Interviewer: The target is an HMA domain-containing protein from Pseudomonadota, possibly just one domain of it: MSHIQLTVEGMTCTGCSNRLKRVLEGEDGVQSADVVLETKQVSVDFDSAVIDRAAIETAIADAGFSVAAG

The starting binder is an antibody Fv, numbered sequentially along each chain: VH: QVQLVQSGAEVKKPGSSVKVSCKASGGTFNRRYLSWVRQAPGQGLEYLGWILAKTGRPKYNEKFKGRVTITADKSTSTAYMELSSLRSEDTAVYYCARLHTGFRASDSSDYWGQGTMVTVSS VL: DVVMTQSPLSLPVTLGQPASISCRSSQSLHKNGRYAFLYWFQQRPGQSPRRLIYKMRFLDSGVPDRFSGSGSGTDFTLKISRVEAEDVGVYYCMQDTYDLPTFGQGTKLEIK

In silico complex, binder last:
């Protein structure tokens, strides 16, 4: 089980952050996602045999948000 | 093939509770959100809430807060929706459904149960 | 809550003619310029609903290409280029952009 922490832009309310959590946790290979609106931190536990960082970032972009560099 | 099979019709008295089951077969119960939607006779669709069986975490329409409980049993691939303190306006067909998935090409279809008629009458 | 308003609520159409159903949201559904989290469902008489269009404009598998979806911001449209008898039913838009999905009130399409 792998772990990643990302800074995500575009979350403006708890509805947005709750939606992102729902989107990520619905992906094959994602065990859990923790989304903190105030700090823009998104933590994802995932099975690297099923999904990778690039796919997680794609899911975030497809949900209408963006991953900040760094 | 994903199938959602719901429990049978129920007739209930006001003030009682109803629990509708939704059994999934064909295999992706844990990985997708299962939604509950109702439709009163002659009326439109009303969203009740969802559950992700993988985590057991539900989300409810606040209109029903305190009256609706959505649960899942992974061992039987069955979700449940319980509505308490029934009123005549709760008379409706209740659907479980998989309305959409994440944006992945491998599973893009929606699936609906056959619906469960719940009649609340005195 | 995001209120979804459909018009018309009743849509009688002559066979072979086009039909257009409008859906307006109380809040913007676009997160970028490509699509919105706006979905269209069809419910034929006596049946469970089925999804026709996801993310505003993408047709589900098995949906005839005479159906299309478009829109931006708060205004969305479902079009049927040539109505067939099998298209009779009620059409719902649904948003899934915020905390919880919400449906429009429905548009009943009938053959006149």
């Amino acid at each position: 089980m792998s772990h990643i922490q990302l800074t995500v832009e575009g979350m403006t309310c708890t509805g947005c952050s709750n939606r992102l959590k729902r989107v990520l946790e619905g992906e094959d290979g994602v065990q859990s996602a923790d989304v903190v609106l105030e700090t823009k931190q998104v933590s994802v536990d995932f099975d690297s045999a099923v999904i990778d960082r690039a796919a997680i970032e794609t899911a975030i972009a497809d949900a209408g948000f963006s991953v900040a560099a760094g | 093939q994903v199938q959602l099979v719901q429990s049978g019709a129920e007739v209930k008295k006001p003030g009682s509770s109803v629990k509708v089951s939704c059994k999934a077969s064909g295999g992706t119960f844990n990985r997708r959100y299962l939604s509950w939607v109702r439709q009163a006779p002659g009326q439109g669709l009303e969203y009740l809430g969802w559950i992700l069986a993988k985590t057991g975490r539900p989300k409810y329409n606040e209109k029903f807060k305190g009256r609706v409980t959505i649960t899942a049993d992974k061992s039987t691939s069955t979700a449940y929706m319980e509505l308490s303190s029934l009123r005549s306006e709760d008379t409706a067909v209740y659907y479980c459904a998989r309305l959409h998935t994440g944006f992945r090409a491998s599973d893009s279809s929606d699936y609906w149960g056959q619906g469960t008629m719940v009649t609340v009458s005195s | 809550d995001v209120v979804m308003t459909q018009s018309p609520l009743s849509l009688p159409v002559t066979l072979g003619q086009p039909a257009s159903i409008s859906c307006r949201s109380s809040q913007s559904l676009h997160k970028n310029g490509r699509y919105a989290f706006l979905y269209w469902f069809q419910q034929r008489p006596g049946q469970s609903p089925r999804r026709l269009i996801y993310k505003m404009r993408f047709l589900d598998s098995g949906v005839p290409d005479r159906f299309s979806g478009s829109g931006s911001g708060t205004d969305f449209t479902l079009k049927i280029s040539r109505v067939e008898a099998e298209d009779v039913g009620v059409y719902y838009c649904m948003q899934d952009t915020y905390d919880l999905p919400t449906f429009g009130q429905g548009t009943k399409l009938e053959i006149k």

Where do they meet?

Designer: The heavy chain covers the target's Lys21, Arg22 and the largely acidic stretch from Glu25 to Asp28. The light chain meets the target's Arg19, Arg22, Asp62 and Ala63. All structures and binding effects here are computed, not measured.

Interviewer: The first design is heavy-chain p.Asn30Arg + light-chain p.Thr97Phe. Asn30 has no stable target contact, and Thr97 only grazes target Arg19. Is affinity unchanged?

Designer: No, predicted affinity increases, and this becomes the parent, the base for further edits. Arg30 finds no lasting partner, while Phe97 rests against target Phe65, and light-chain Asp99 gains a backbone hydrogen bond with target Gly15. Aromatic packing is a plausible cause, though this design cannot separate the edits.

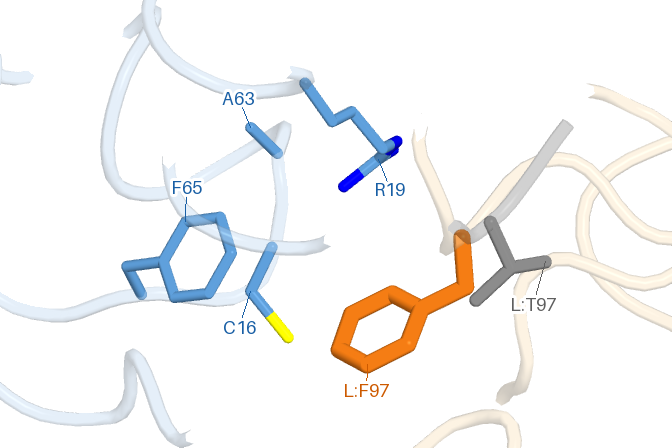
Light-chain p.Thr97Phe, with the old side chain gray, the new one orange, and target Cys16, Arg19, Ala63 and Phe65 blue. The close-ups each come from a single predicted structure, whose polar contacts are dashed; the text goes by what most predictions agree on, which may be fewer bonds.

Interviewer: Heavy-chain Trp50 lies against target Arg22. Is p.Trp50Gln harmful or helpful to the complex?

Designer: Very harmful, by prediction, so Trp50 stays. No reliable pose emerges. A broad aromatic face suits arginine's flat, charged end, and glutamine probably cannot replace it.

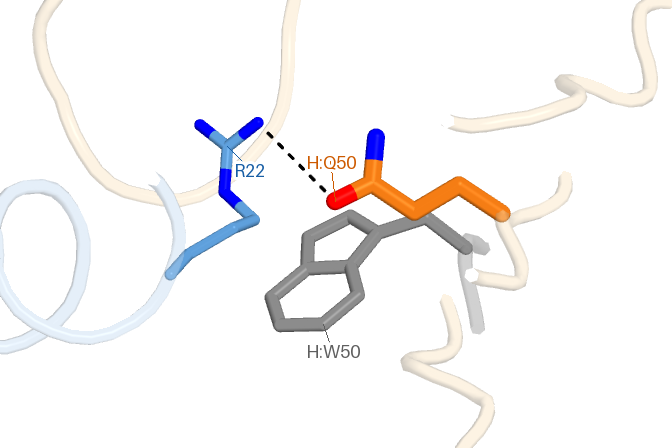
Heavy-chain p.Trp50Gln beside target Arg22.

Interviewer: Heavy-chain Lys54 hydrogen-bonds to the target backbone at Glu25, Glu27 and Val30. Give me a call on p.Lys54His: keep, cut, or indifferent?

Designer: Cut; modelled binding worsens. His54 retains only the Glu25 bond, although light-chain Lys31 gains one to target Thr12. The rigid ring may fit this stretch of backbone less comfortably than flexible lysine.

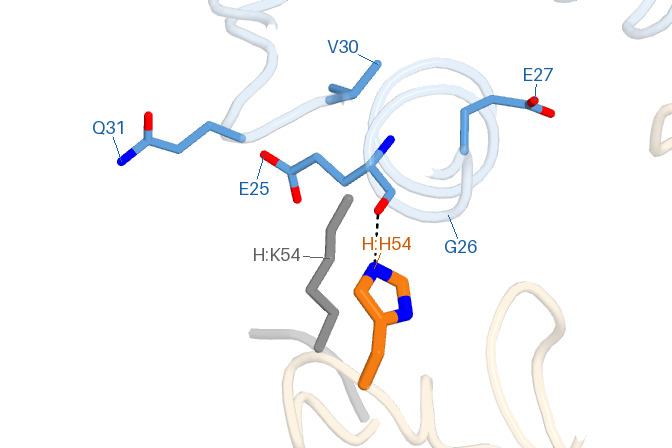
Heavy-chain p.Lys54His with target Glu25, Glu27 and Val30.

Interviewer: Heavy-chain Leu52 sits against target Glu25. What happens to binding with p.Leu52Arg?

Designer: It is predicted to deteriorate sharply, so the parent stands. There is no trustworthy pose to inspect. Arginine could complement glutamate's charge, but I suspect the space suits leucine's shape.

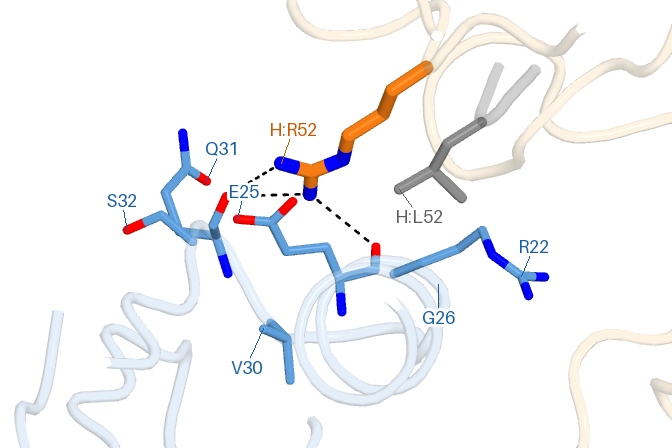
Heavy-chain p.Leu52Arg with target Arg22, Glu25, Gly26 and Val30.

Interviewer: Heavy-chain Tyr33 leans on target Arg22. If p.Tyr33Ala were the only difference from the parent, would binding remain the same?

Designer: Yes, about the same in the prediction, and the edit is not adopted. Ala33 hardly reaches Arg22. The ring seems dispensable, perhaps because heavy-chain Trp50 and light-chain Asp96 also hold that arginine.

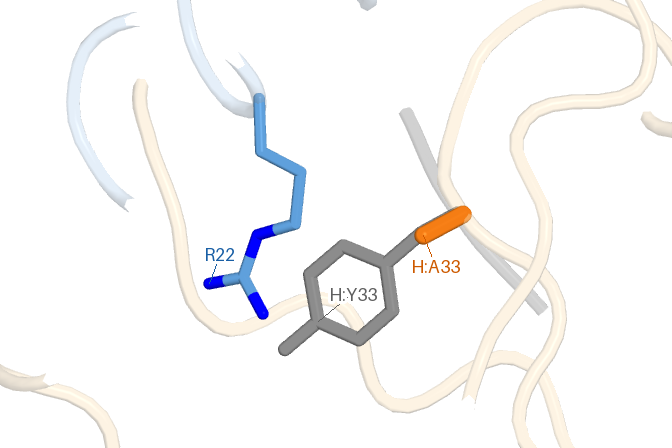
Heavy-chain p.Tyr33Ala beside target Arg22.

Interviewer: Light-chain Lys55 hydrogen-bonds to the backbone of target Asp62. Does p.Lys55His make a better or a worse binder?

Designer: A worse one, as modelled, so Lys55 stays. His55 has no lasting target contact, and light-chain Asp99 loses its packing against target Gly15, though light-chain Lys31 bonds to target Thr12. Histidine is shorter and mostly uncharged, so it probably serves this acidic edge less well.

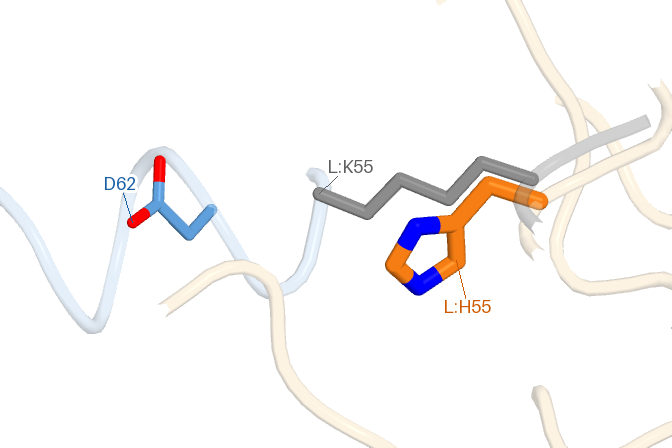
Light-chain p.Lys55His beside target Asp62.

Interviewer: Light-chain Asp99 nestles against target Gly15 and Asn18, and its backbone hydrogen-bonds to Gly15 and Arg22. Does p.Asp99Met leave affinity intact?

Designer: No, predicted affinity drops steeply, and the edit is discarded. The binder cannot be placed with confidence. A short, acidic side chain presumably suits this arginine-bearing helix better than a long, nonpolar one.

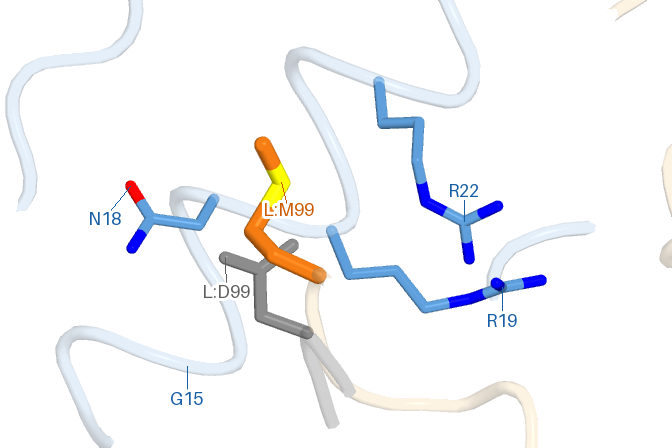
Light-chain p.Asp99Met with target Gly15, Asn18, Arg19 and Arg22.

Interviewer: Light-chain Phe97 rests on target Phe65. Does p.Phe97Met help or harm the complex?

Designer: It harms predicted binding, so Phe97 remains. Met97 makes a backbone hydrogen bond to target Arg19 but gives up Phe65, and light-chain Phe37 and Lys55 both lose target Asp62. This suggests the ring helps seat the light chain in a way that a flexible hydrophobic group does not.

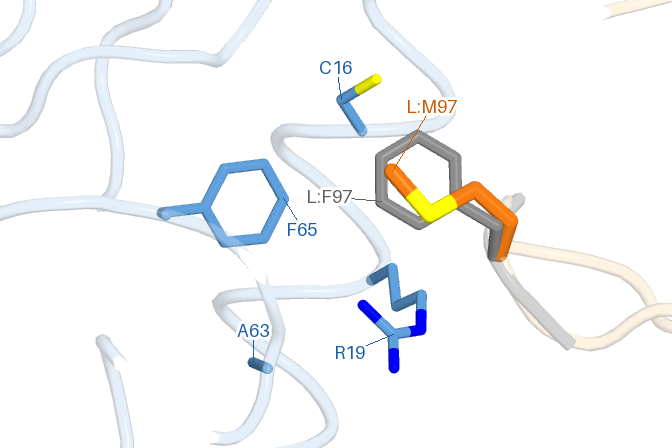
Light-chain p.Phe97Met with target Cys16, Arg19, Ala63 and Phe65.

Interviewer: Back to heavy-chain Lys54 and its bonds to the backbone of target Glu25, Glu27 and Val30. Your call on p.Lys54Asn: keep, cut, or indifferent?

Designer: Indifferent; computed binding is flat, and the parent keeps lysine. Asn54 bonds only to Glu25. Heavy-chain Leu52 picks up target Arg22, while light-chain packing against target Asp62 and Gly15 lessens. Histidine loses the same backbone bonds and fares worse, so those bonds alone cannot explain its result.

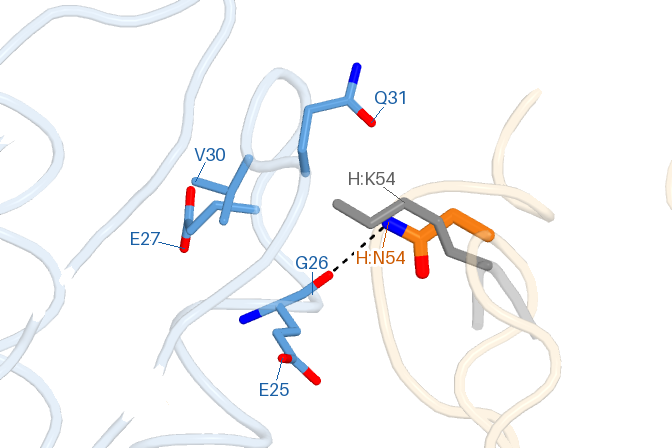
Heavy-chain p.Lys54Asn with target Glu25, Glu27 and Val30.

Interviewer: Heavy-chain Arg32 touches target Gly26 and forms a salt bridge with Glu27. What happens when the binder carries p.Arg32Pro?

Designer: Binding is expected to stay level, and the parent is unchanged. Pro32 holds neither contact. An exposed salt bridge competes with water, which may be why this one adds little.

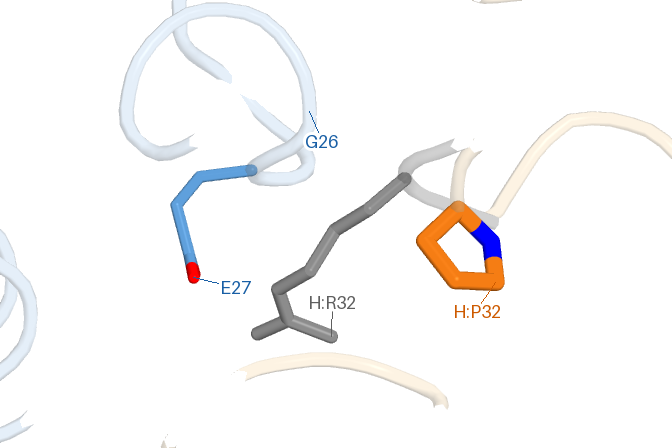
Heavy-chain p.Arg32Pro with target Gly26 and Glu27.

Interviewer: Take heavy-chain p.Lys54Asn + light-chain p.Tyr98Asn. Lys54 has those backbone bonds, and Tyr98 covers target Cys13 and Cys16. With only these differences, would binding remain the same?

Designer: No, it is predicted to decrease, so neither carries forward. Asn54 merely brushes target Glu25 and Val30, and Asn98 skims Gly15 and Arg19. Light-chain Phe97 loses target Phe65, and light-chain Asp96 its backbone bond to Arg19. Since p.Lys54Asn alone is neutral, losing the tyrosine ring is the likelier cause, though the edits may interact.

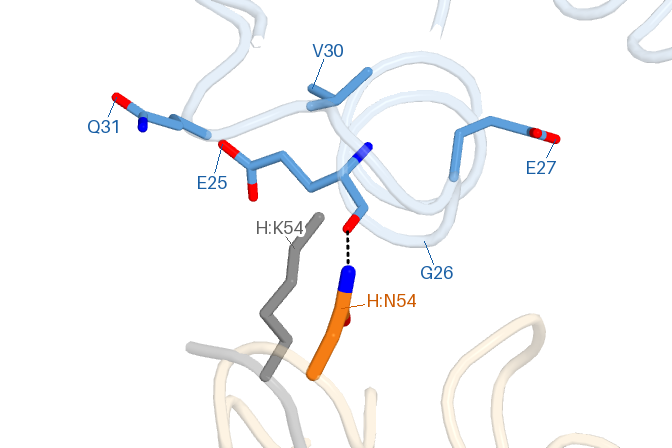
Heavy-chain p.Lys54Asn with target Glu25, Gly26, Glu27 and Val30.

Interviewer: Now light-chain p.Phe37Asn + p.Asp99Glu. Phe37 lies across target Arg19, Asp62, Ala63 and Gly64, while Asp99 meets Gly15, Asn18 and Arg22. A better or a worse binder?

Designer: Worse, by prediction, and both are dropped. Without a dependable pose, contacts cannot assign the blame. Asparagine removes a broad packing surface and glutamate lengthens a closely placed side chain; either could matter.

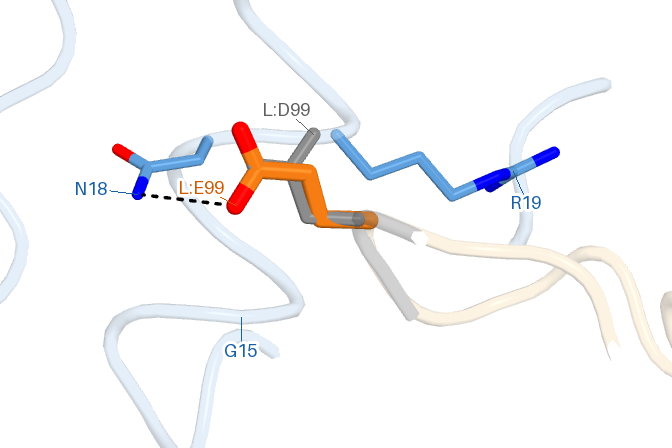
Light-chain p.Asp99Glu with target Gly15, Asn18 and Arg19.

Interviewer: Light-chain Asn32 has no persistent contact with the target. Does p.Asn32Phe leave affinity where it is?

Designer: No, predicted affinity rises, making this the new parent. Phe32 settles against target Glu9, Gly10, Phe65 and Ser66, with a backbone-to-backbone hydrogen bond to Gly64. Elsewhere the binder gains contacts with target Thr12, Arg22 and Ala63, and loses some with Glu27 and Asp62. Covering more loop surface with a large ring probably outweighs those losses.

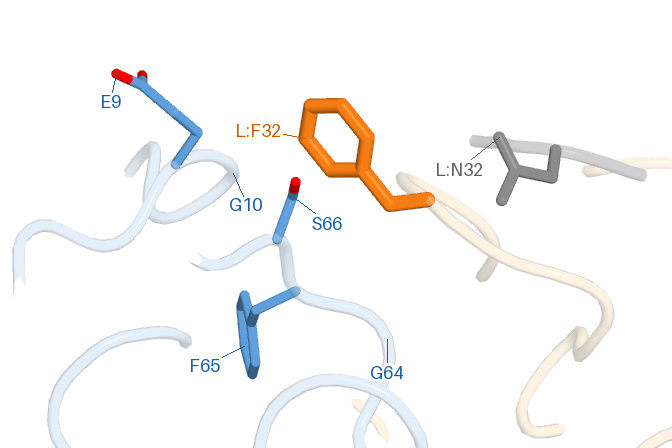
Light-chain p.Asn32Phe, with the old binder laid onto the new pose, near target Glu9, Gly10, Gly64, Phe65 and Ser66.

Interviewer: In this parent, light-chain Phe97 contacts target Arg19, Gly64 and Phe65. Is p.Phe97Pro harmful or helpful?

Designer: Severely harmful in the prediction, so Phe97 stays. No convincing pose appears. Like methionine, proline removes the aromatic ring, and it may also distort the loop carrying light-chain Asp96, Tyr98 and Asp99.

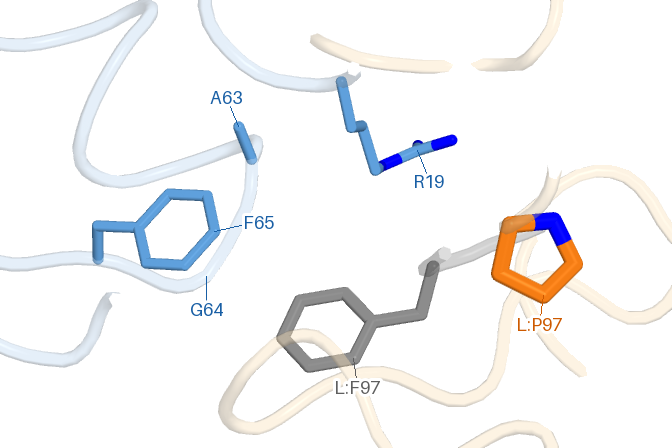
Light-chain p.Phe97Pro with target Arg19, Ala63, Gly64 and Phe65.

Interviewer: Heavy-chain Arg31 rests against target Asp28. Keep, cut, or indifferent on p.Arg31Lys?

Designer: Keep; modelled binding improves, and this becomes the parent. Lys31 preserves the packing and adds a salt bridge to Asp28, which arginine makes in the starting design but lacks just before this edit. Light-chain Tyr98 also gains target Gly15. Lysine may place its charge better in this pose.

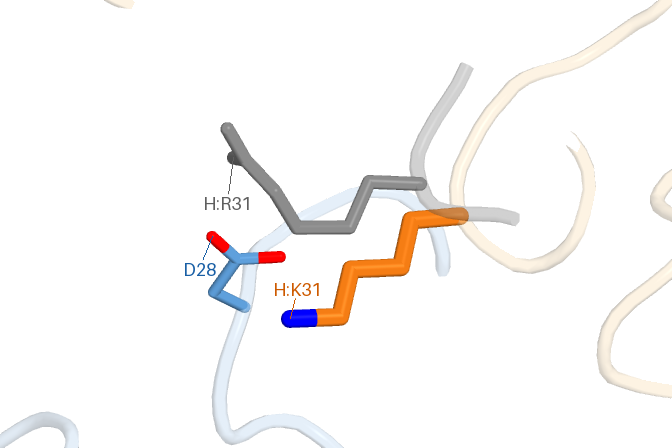
Heavy-chain p.Arg31Lys beside target Asp28.

Interviewer: Heavy-chain Arg57 forms a salt bridge with target Glu25 and lies against the like-charged Lys21. What happens to binding with p.Arg57Lys?

Designer: It is predicted to deteriorate greatly, so Arg57 remains. Lys57 keeps no stable hold on the target, and heavy-chain His100 loses its hydrogen bond to target Arg22. Charge alone seems insufficient here; arginine's reach and flat, forked end probably matter.

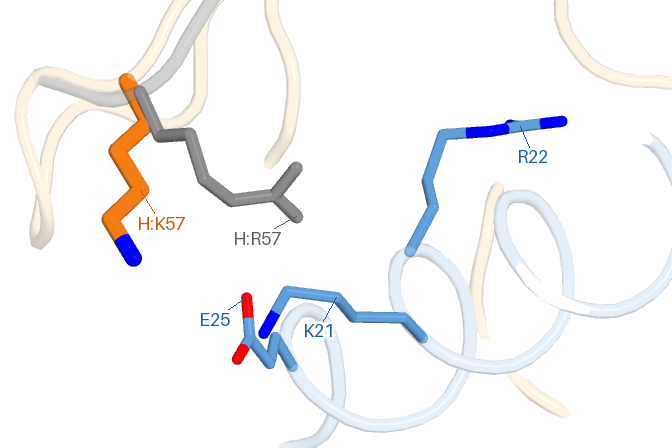
Heavy-chain p.Arg57Lys with target Lys21, Arg22 and Glu25.

Interviewer: Heavy-chain Leu52 still sits against target Glu25. If p.Leu52Ile were the only difference, would binding remain the same?

Designer: No, computed binding falls a long way, and the edit is rejected. Ile52 still touches Glu25, but heavy-chain Tyr33 and His100 lose hydrogen bonds to target Arg22, and light-chain Phe32 loses target Glu9. New contacts with target Glu27 and Cys16 do not compensate. Branching nearer the backbone may shift the interface; like the arginine result, this suggests a need for leucine's shape.

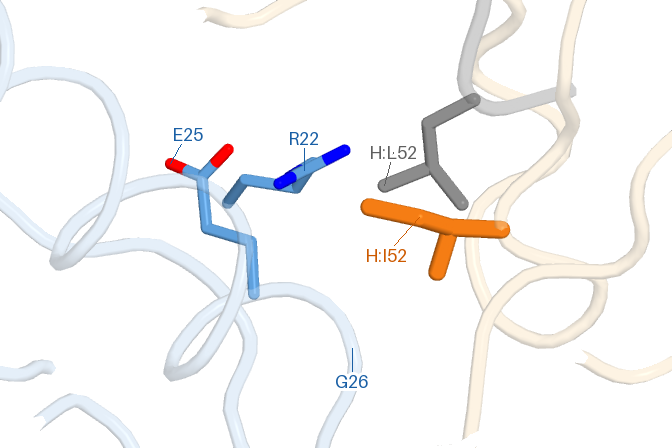
Heavy-chain p.Leu52Ile with target Arg22, Glu25 and Gly26.

Interviewer: Which design comes out best overall?

Designer: The one with heavy-chain p.Asn30Arg + p.Arg31Lys and light-chain p.Asn32Phe + p.Thr97Phe. It is predicted to bind far better than the start, and its interface is modelled with confidence.

Its sequence is: VH: QVQLVQSGAEVKKPGSSVKVSCKASGGTFRKRYLSWVRQAPGQGLEYLGWILAKTGRPKYNEKFKGRVTITADKSTSTAYMELSSLRSEDTAVYYCARLHTGFRASDSSDYWGQGTMVTVSS VL: DVVMTQSPLSLPVTLGQPASISCRSSQSLHKFGRYAFLYWFQQRPGQSPRRLIYKMRFLDSGVPDRFSGSGSGTDFTLKISRVEAEDVGVYYCMQDFYDLPTFGQGTKLEIK

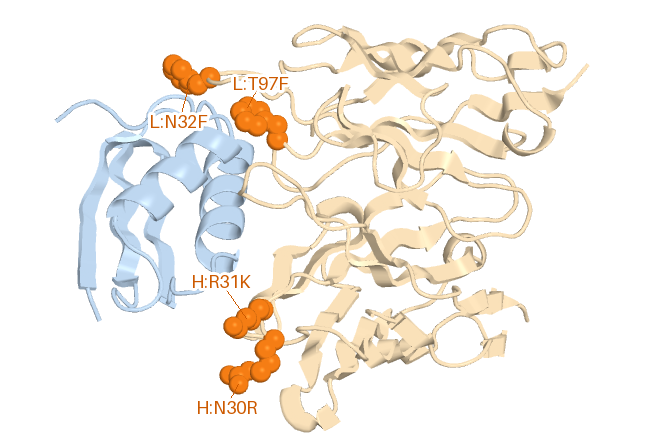
The whole final complex, with the target pale blue, the binder pale orange, and side chains that differ from the start as orange spheres.

Interviewer: What does this target want from a binder?

Designer: On the light chain, the predictions favor aromatic rings: Phe32 and Phe97 around target Phe65, and probably Tyr98 over the target's cysteines. They also favor acidic Asp99, which joins Asp96 beside target Arg19 and Arg22. Light-chain Asp96 and Phe37 are well connected, but neither is tested alone.

On the heavy chain, they favor Trp50 against target Arg22, Leu52 and Arg57 at target Glu25, and Lys31 paired with target Asp28. Heavy-chain positions 32, 33 and 54 tolerate proline, alanine and asparagine, respectively.

They argue against histidine at heavy-chain 54 or light-chain 55, losing the rings at heavy-chain 50 or light-chain 97, and methionine at light-chain 99. Nor are similar side chains interchangeable: lysine for arginine improves predicted binding at heavy-chain 31 but greatly weakens it at 57, as does isoleucine for leucine at 52.